# Mutating a minibinder against an antibiotic biosynthesis monooxygenase

Our target was an antibiotic biosynthesis monooxygenase from the Bacteroidota/Chlorobiota group: MLIRIVRLTLDPAHGDAFYDHFESVAPRIRQFDGCEHLELWTDAAYPNVVITHSHWADDDALQAYRKSELFRSAWATVKPLFAARPQAFSANVAHPASDIEAALPNT

We began with this 67-residue minibinder: QSLRELMKEIMEKNRDAFESLVPGINEEEALEIIEKYEDEVRAGYEKYKNDEDAFVEWLADFLWKKQ

In silico complex, binder last:
């Protein structure tokens, strides 16, 4: 599983347009082959900063999405809404925390 | 070697950097911009050809500004 994080700085005048677009396109991105999770975050301090958080089965799945017409059309629609160049990174889970199966610390 | 082929090789070698610096531009879109602004990209390449990391940063900013 590959984690993809994209940080976007929106022109404050265009925030509603971004959210409307995300709501319309996100189901199609979420259904893209190999997409395992998709959500939008707002920055806790800066309301014009948003973050897309997605999970992909592997790098090949992310690359297939990045080559798609869905990717190209989605980005072309939102680029005019940005106040700065986006930033992104990909990551792997190194150490997931385990769920607690029994009550701790009583044992 | 054409400018297109050279830029494709550089972007593929530095894929992680381009995907971080210009996450909204895929390789096909980048090559379209490079071909449209061929003379400017050649000048940028000549300026930074001894520092591939500096060229990658310059090209990423160039692609963002031209799209």
């Amino acid at each position: 599983m590959l984690i993809r994080i994209v940080r976007l700085t929106l022109d404050p005048a265009h925030g509603d347009a971004f959210y409307d677009h995300f709501e319309s396109v996100a189901p199609r991105i979420r259904q893209f082959d190999g997409c395992e999770h998709l959500e939008l975050w707002t920055d806790a301090a800066y309301p014009n900063v948003v973050i897309t958080h997605s999970h992909w089965a592997d790098d090949d799945a992310l690359q297939a999405y990045r080559k798609s017409e869905l990717f190209r059309s989605a980005w072309a629609t939102v680029k005019p809404l940005f106040a700065a160049r986006p930033q992104a990174f990909s990551a792997n889970v190194a150490h997931p925390a385990s769920d607690i199966e029994a009550a701790l610390p009583n044992t | 070697q054409s400018l297109r082929e050279l830029m494709k090789e550089i972007m593929e070698k530095n894929r992680d950097a381009f995907e971080s610096l210009v996450p909204g531009i895929n390789e096909e879109e980048a090559l379209e911009i490079i071909e449209k602004y061929e003379d400017e990209v050649r000048a940028g390449y000549e300026k930074y050809k001894n520092d591939e990391d500096a060229f990658v940063e310059w090209l990423a900013d160039f692609l963002w500004k031209k799209q």

The target's site was rich in positive charge, with Arg4, Arg66, Arg72, Lys79 and Arg85 alongside the nonpolar Phe71, Trp75, Phe82 and Pro86. The binder met it with its first, second and fourth helices, the loop after the first, and its tail.

Every structure and binding effect I'll describe was computed, not measured. Each step mutated the best design so far, which I'll call the parent.

## Step 1: p.Arg15Lys

Built from the starting design, p.Arg15Lys was predicted to bind about equally well. Lysine, like arginine, formed a salt bridge with target Asp59 and rested against Gln63, so either positive side chain apparently served. The parent kept arginine.

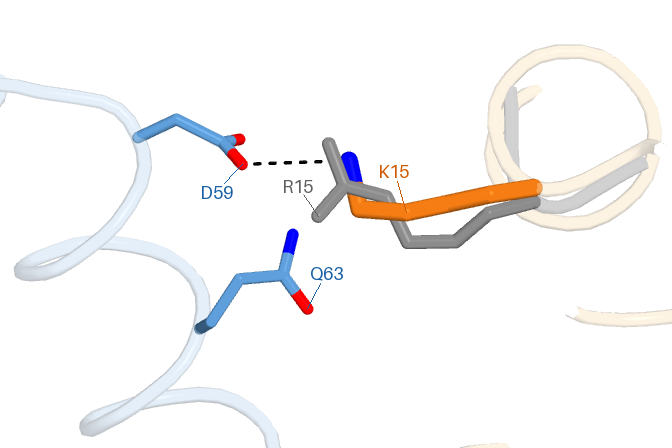
Here is p.Arg15Lys, with the old side chain gray, the new one orange, and target Asp59 and Gln63 blue. Dashes in these pictures mark polar contacts in a single prediction; the text follows the consensus of the predictions, so the two can differ.

## Step 2: p.Glu32Lys

Next came p.Glu32Lys, which greatly diminished predicted binding and was dropped. Binder Glu32 and Glu29 had both paired with target Arg72, and both salt bridges vanished. A positive charge probably spoiled the acidic patch holding that arginine.

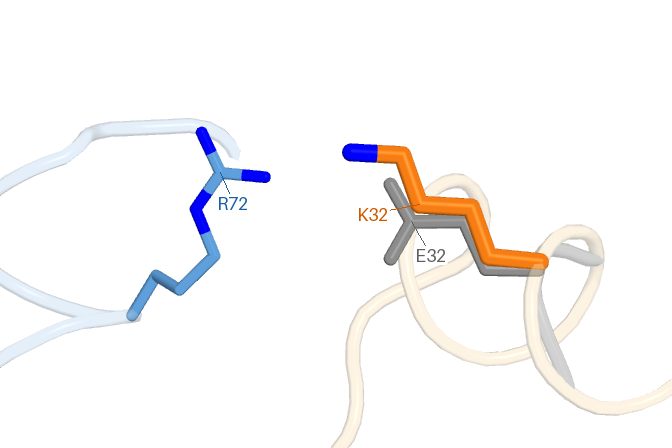
Here is p.Glu32Lys beside target Arg72.

## Step 3: p.Leu21Met

In a word, the prediction for p.Leu21Met was better, making this the parent. Both residues hydrogen-bonded to target Arg85 through their backbone, and binder Gln67 lost a hydrogen bond to target Lys79, so the contacts didn't explain the gain.

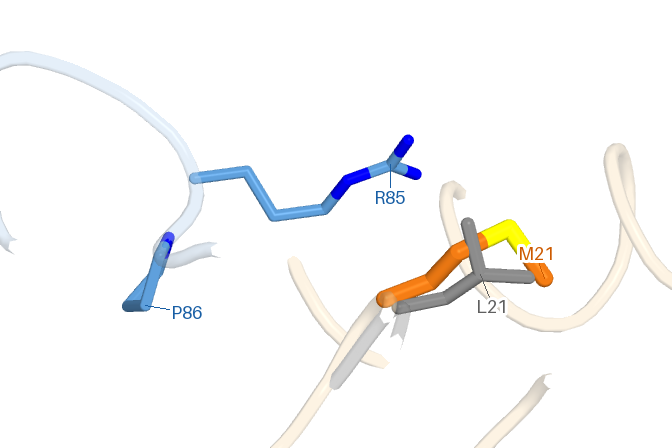
This is p.Leu21Met with target Arg85 and Pro86.

## Step 4: p.Glu19Gln

The p.Glu19Gln variant was the stronger predicted binder and replaced its parent. Glutamine gave up the salt bridge with target Arg66 but still lay against it, keeping the hydrogen bonds to target Arg4 and Gln63. Removing a negative charge near target Asp59 may have outweighed the loss.

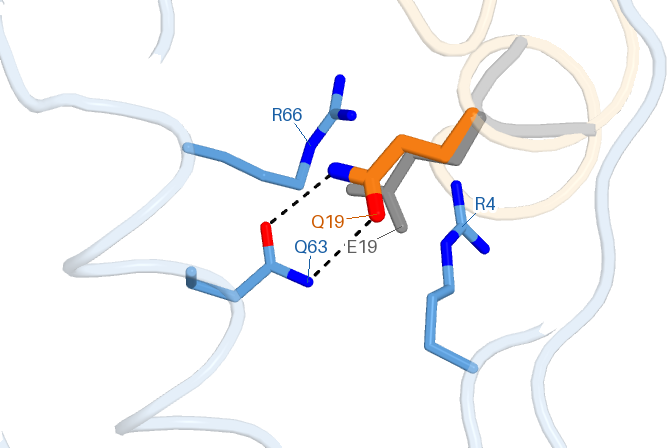
We see p.Glu19Gln among target Arg4, Gln63 and Arg66.

## Step 5: p.Arg15Lys, p.Gln19Glu, p.Asn26Thr and p.Glu32Lys

Together, p.Arg15Lys, p.Gln19Glu, p.Asn26Thr and p.Glu32Lys sharply reduced predicted binding, and none was kept. Binder Glu19 regained its salt bridge but sat near the like-charged target Asp59. Threonine lost asparagine's hold on target Arg66 and Phe71, and both bridges to Arg72 disappeared. I'd suspect p.Glu32Lys, given step 2, though the others may have contributed.

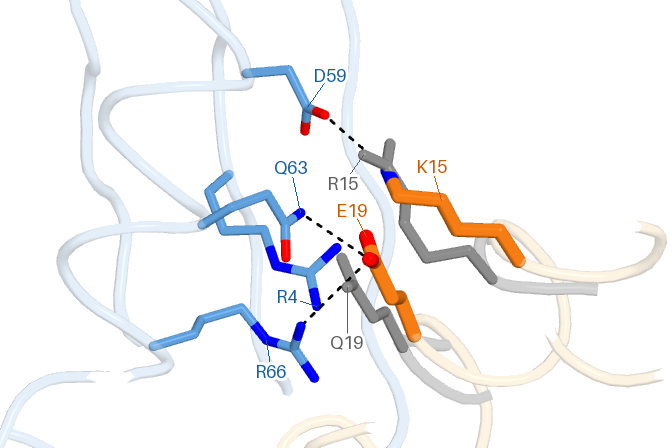
Here are p.Gln19Glu and p.Arg15Lys with target Arg4, Asp59, Gln63 and Arg66.

## Step 6: p.Lys36Arg

I'd sum up the prediction for p.Lys36Arg as neutral, and the parent stood. Neither side chain at this second-helix position made lasting contact with the target.

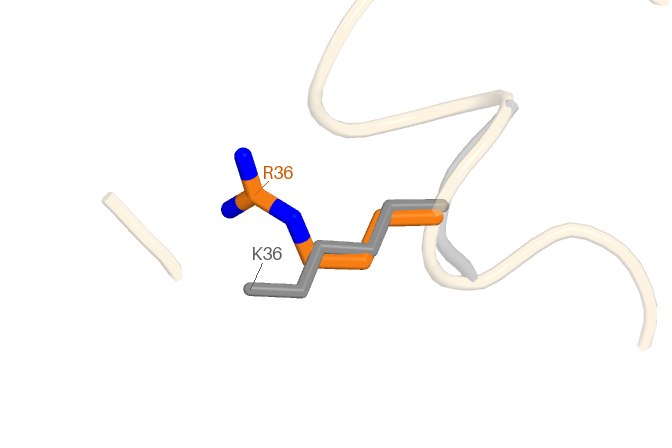
This is p.Lys36Arg, with no target residue close enough to draw.

## Step 7: p.Gln67Trp

The p.Gln67Trp variant was modelled as roughly level with its parent and wasn't kept. At the binder's tail, glutamine had leaned on target Lys79. Tryptophan also reached target Trp75 and Phe82 and added a backbone hydrogen bond to Lys79, so more contact alone was evidently insufficient.

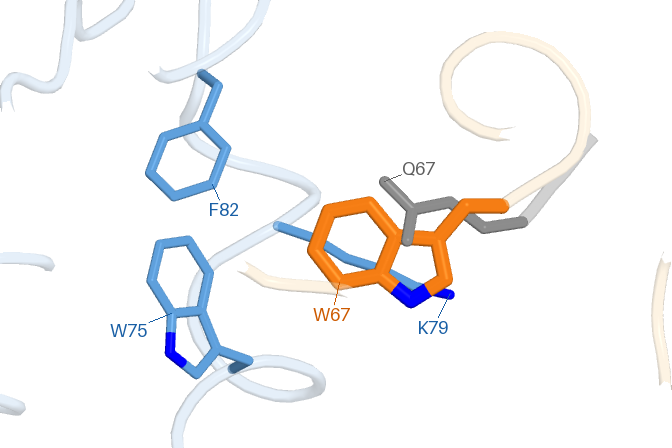
We see p.Gln67Trp with target Trp75, Lys79 and Phe82.

## Step 8: p.Ile25Ala

With p.Ile25Ala, predicted binding fell steeply, so isoleucine stayed. The backbone hydrogen bond to target Arg66 survived, leaving no lost contact to blame. Isoleucine's branched side chain may have supported the binder's own loop.

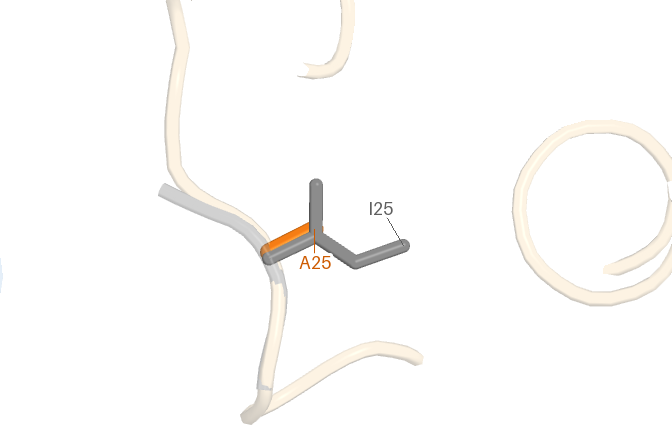
Here is p.Ile25Ala, with no target residue near enough to show.

## Step 9: p.Ser20Trp

For p.Ser20Trp, the computed verdict was far worse, and serine stayed. Serine had hydrogen-bonded to the backbone of target Ala88, in a strand, whereas the mutant couldn't be placed reliably. Such a close approach between backbones probably left no room for tryptophan.

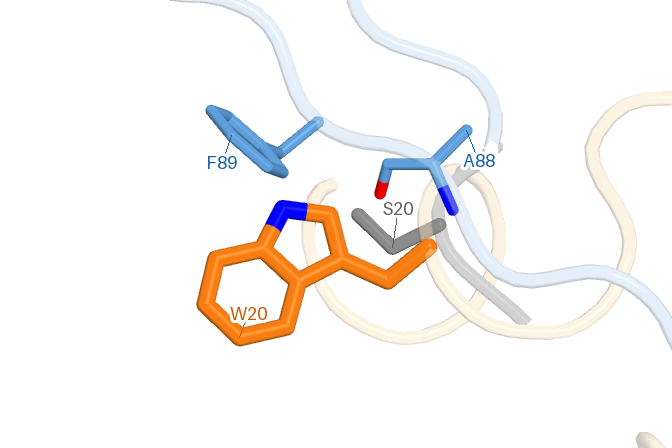
This is p.Ser20Trp beside target Ala88 and Phe89.

## Step 10: p.Pro23Tyr

Made from the same parent, p.Pro23Tyr was by far the weaker predicted binder. Proline had nestled against target Pro86, Gln87 and Ala88, its backbone bonded to Arg66. Tyrosine gave no trustworthy bound arrangement, suggesting that the loop depended on proline's compact, rigid ring.

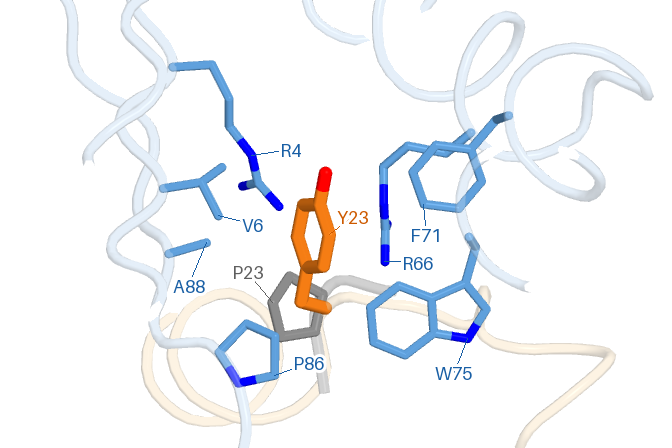
We see p.Pro23Tyr among target Arg4, Val6, Arg66, Phe71, Trp75, Pro86 and Ala88.

## Step 11: p.Ile25Phe

Then came p.Ile25Phe, which greatly weakened modelled binding and was discarded. Its backbone still bonded to target Arg66, but binder Asn26 lost its own bond there, and binder Glu32 lost its bridge to target Arg72. Taken with alanine, this suggested that the loop needed isoleucine's particular size and shape.

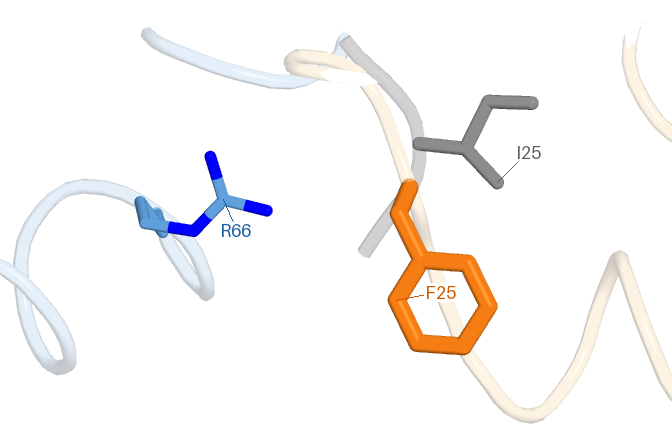
Here is p.Ile25Phe near target Arg66.

## Step 12: p.Ala60Leu

Put briefly, p.Ala60Leu was predicted to be much worse, and alanine remained. From the fourth helix, alanine had only grazed target Arg85, yet leucine left the binder's placement uncertain. Perhaps its bulk crowded that arginine or the binder's own helices.

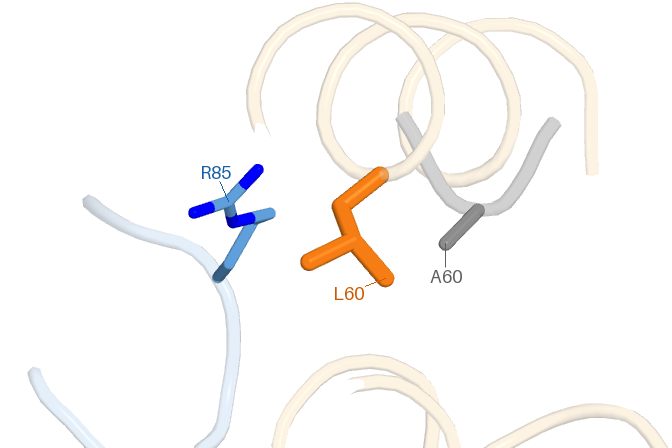
This is p.Ala60Leu beside target Arg85.

## Step 13: p.Gln19His

The p.Gln19His variant was expected to bind far more weakly than its parent and was set aside. Histidine kept the backbone bond to target Arg4 and hydrogen-bonded to Arg66, but lost the packing there and the bond to Gln63. Its ring probably couldn't reproduce glutamine's flexible reach.

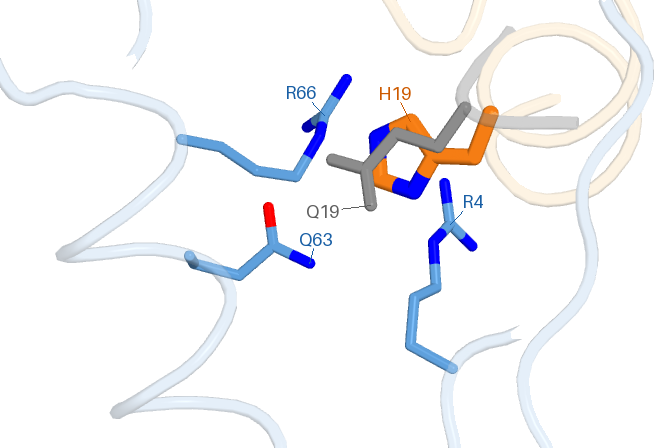
We see p.Gln19His with target Arg4, Gln63 and Arg66.

## Step 14: p.Met21Leu, p.Lys36Arg, p.Asp61Glu and p.Gln67Tyr

In combination, p.Met21Leu, p.Lys36Arg, p.Asp61Glu and p.Gln67Tyr enhanced predicted binding, and all were carried forward. Binder Leu21 and Glu61 preserved their predecessors' contacts with target Arg85, while binder Arg36 had no steady partner. Tyrosine kept glutamine's packing against target Lys79, added Trp75, and gained hydrogen bonds to Lys79 and the Ala76 backbone. This step alone couldn't apportion the credit.

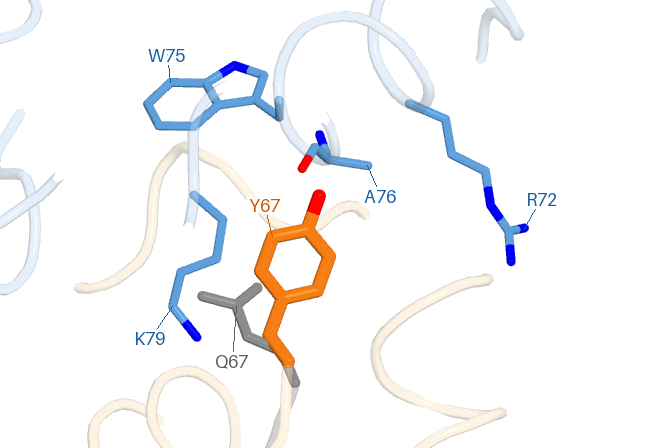
Here is p.Gln67Tyr with target Arg72, Trp75, Ala76 and Lys79.

## Step 15: p.Gln19Ala, p.Ile25Lys, p.Glu28Asn and p.Tyr67Thr

My summary of the prediction for p.Gln19Ala, p.Ile25Lys, p.Glu28Asn and p.Tyr67Thr would be far worse, and the parent stood. Alanine lost the bond to target Gln63, lysine the bond to Arg66, and threonine the packing against Trp75. The binder shifted, its Ser20 releasing target Ala88 as its Asp16 moved in. No single mutation could be blamed.

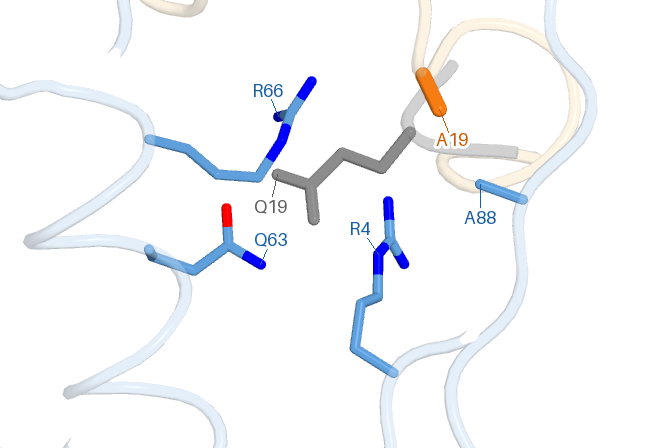
This is p.Gln19Ala with target Arg4, Gln63, Arg66 and Ala88.

## Step 16: p.Tyr67Gln

The p.Tyr67Gln variant was a weaker predicted binder than its parent, so tyrosine stayed. Glutamine still touched target Lys79 but lost Trp75 and Ala76. This reversal isolated a contribution from tyrosine. Since tryptophan had reached Trp75 without benefit in an earlier parent, the hydrogen bond to Ala76 may have made the difference.

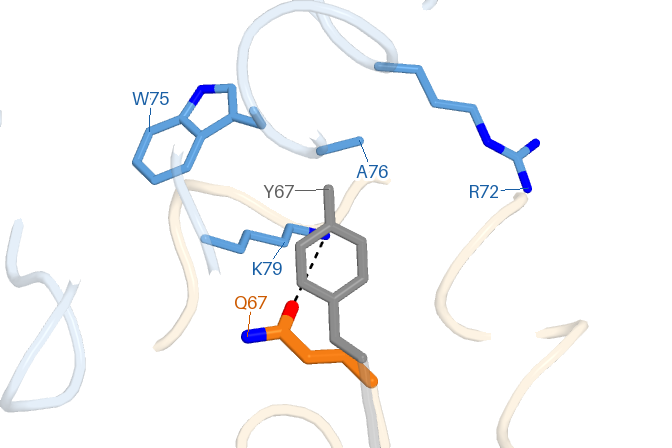
We see p.Tyr67Gln with target Arg72, Trp75, Ala76 and Lys79.

## Step 17: p.Pro23Asn

Under p.Pro23Asn, computed binding dropped sharply, and proline stayed. Its snug fit against target Pro86, Gln87 and Ala88 gave way to an unreliable complex. A small polar residue thus fared like a large aromatic one, pointing again to proline's shape and rigidity.

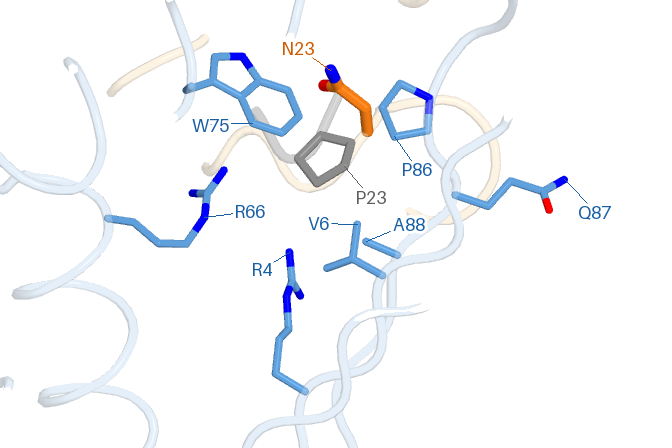
Here is p.Pro23Asn among target Arg4, Val6, Arg66, Trp75, Pro86, Gln87 and Ala88.

## Step 18: p.Gly24Lys

In short, p.Gly24Lys was predicted to be far worse and wasn't kept. Glycine had just brushed target Phe71 and Trp75, and with lysine no convincing placement emerged. The loop may have needed glycine's unusual backbone angles, or lacked room for a long, charged side chain.

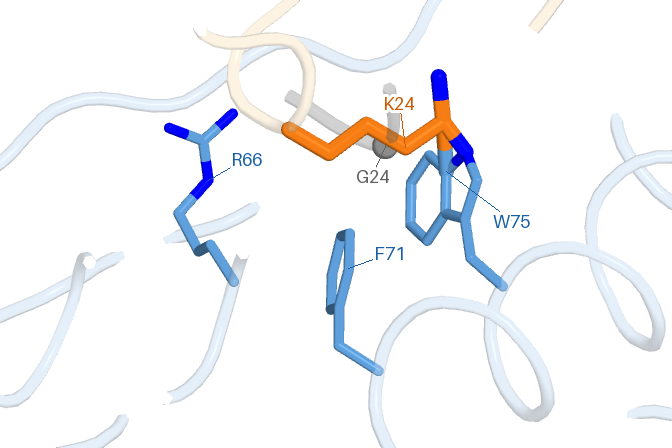
This is p.Gly24Lys with target Arg66, Phe71 and Trp75.

## What the target asked of a binder

The best design came from step 14: QSLRELMKEIMEKNRDAFQSLVPGINEEEALEIIERYEDEVRAGYEKYKNDEDAFVEWLAEFLWKKY

It carried p.Glu19Gln, p.Lys36Arg, p.Asp61Glu and p.Gln67Tyr, and was predicted to bind far better than the start, with a confidently modelled interface.

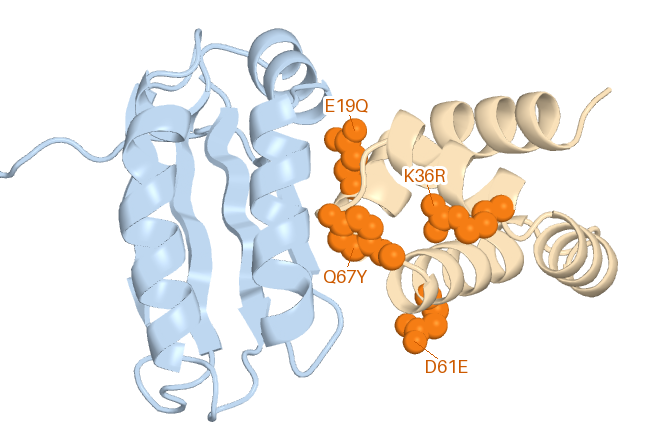
The whole final complex shows the target pale blue, the binder pale orange, and side chains that differ from the start as orange spheres.

The predictions favored preserving the binder's Pro23, Gly24 and Ile25 loop, with a small serine at 20 against the target's strand and a neutral, flexible glutamine at 19. They favored acidic residues facing target Arg72, particularly binder Glu32, and a tyrosine at 67 able both to pack and to hydrogen-bond. Either positive residue served at 15. Binder Trp64's broad packing and an acid at 61 facing target Arg85 also featured in the interface, though neither was tested by removal. The predictions disfavored bulk at binder positions 20 and 60, histidine at 19, positive charge at 32, and every replacement tried from 23 to 25.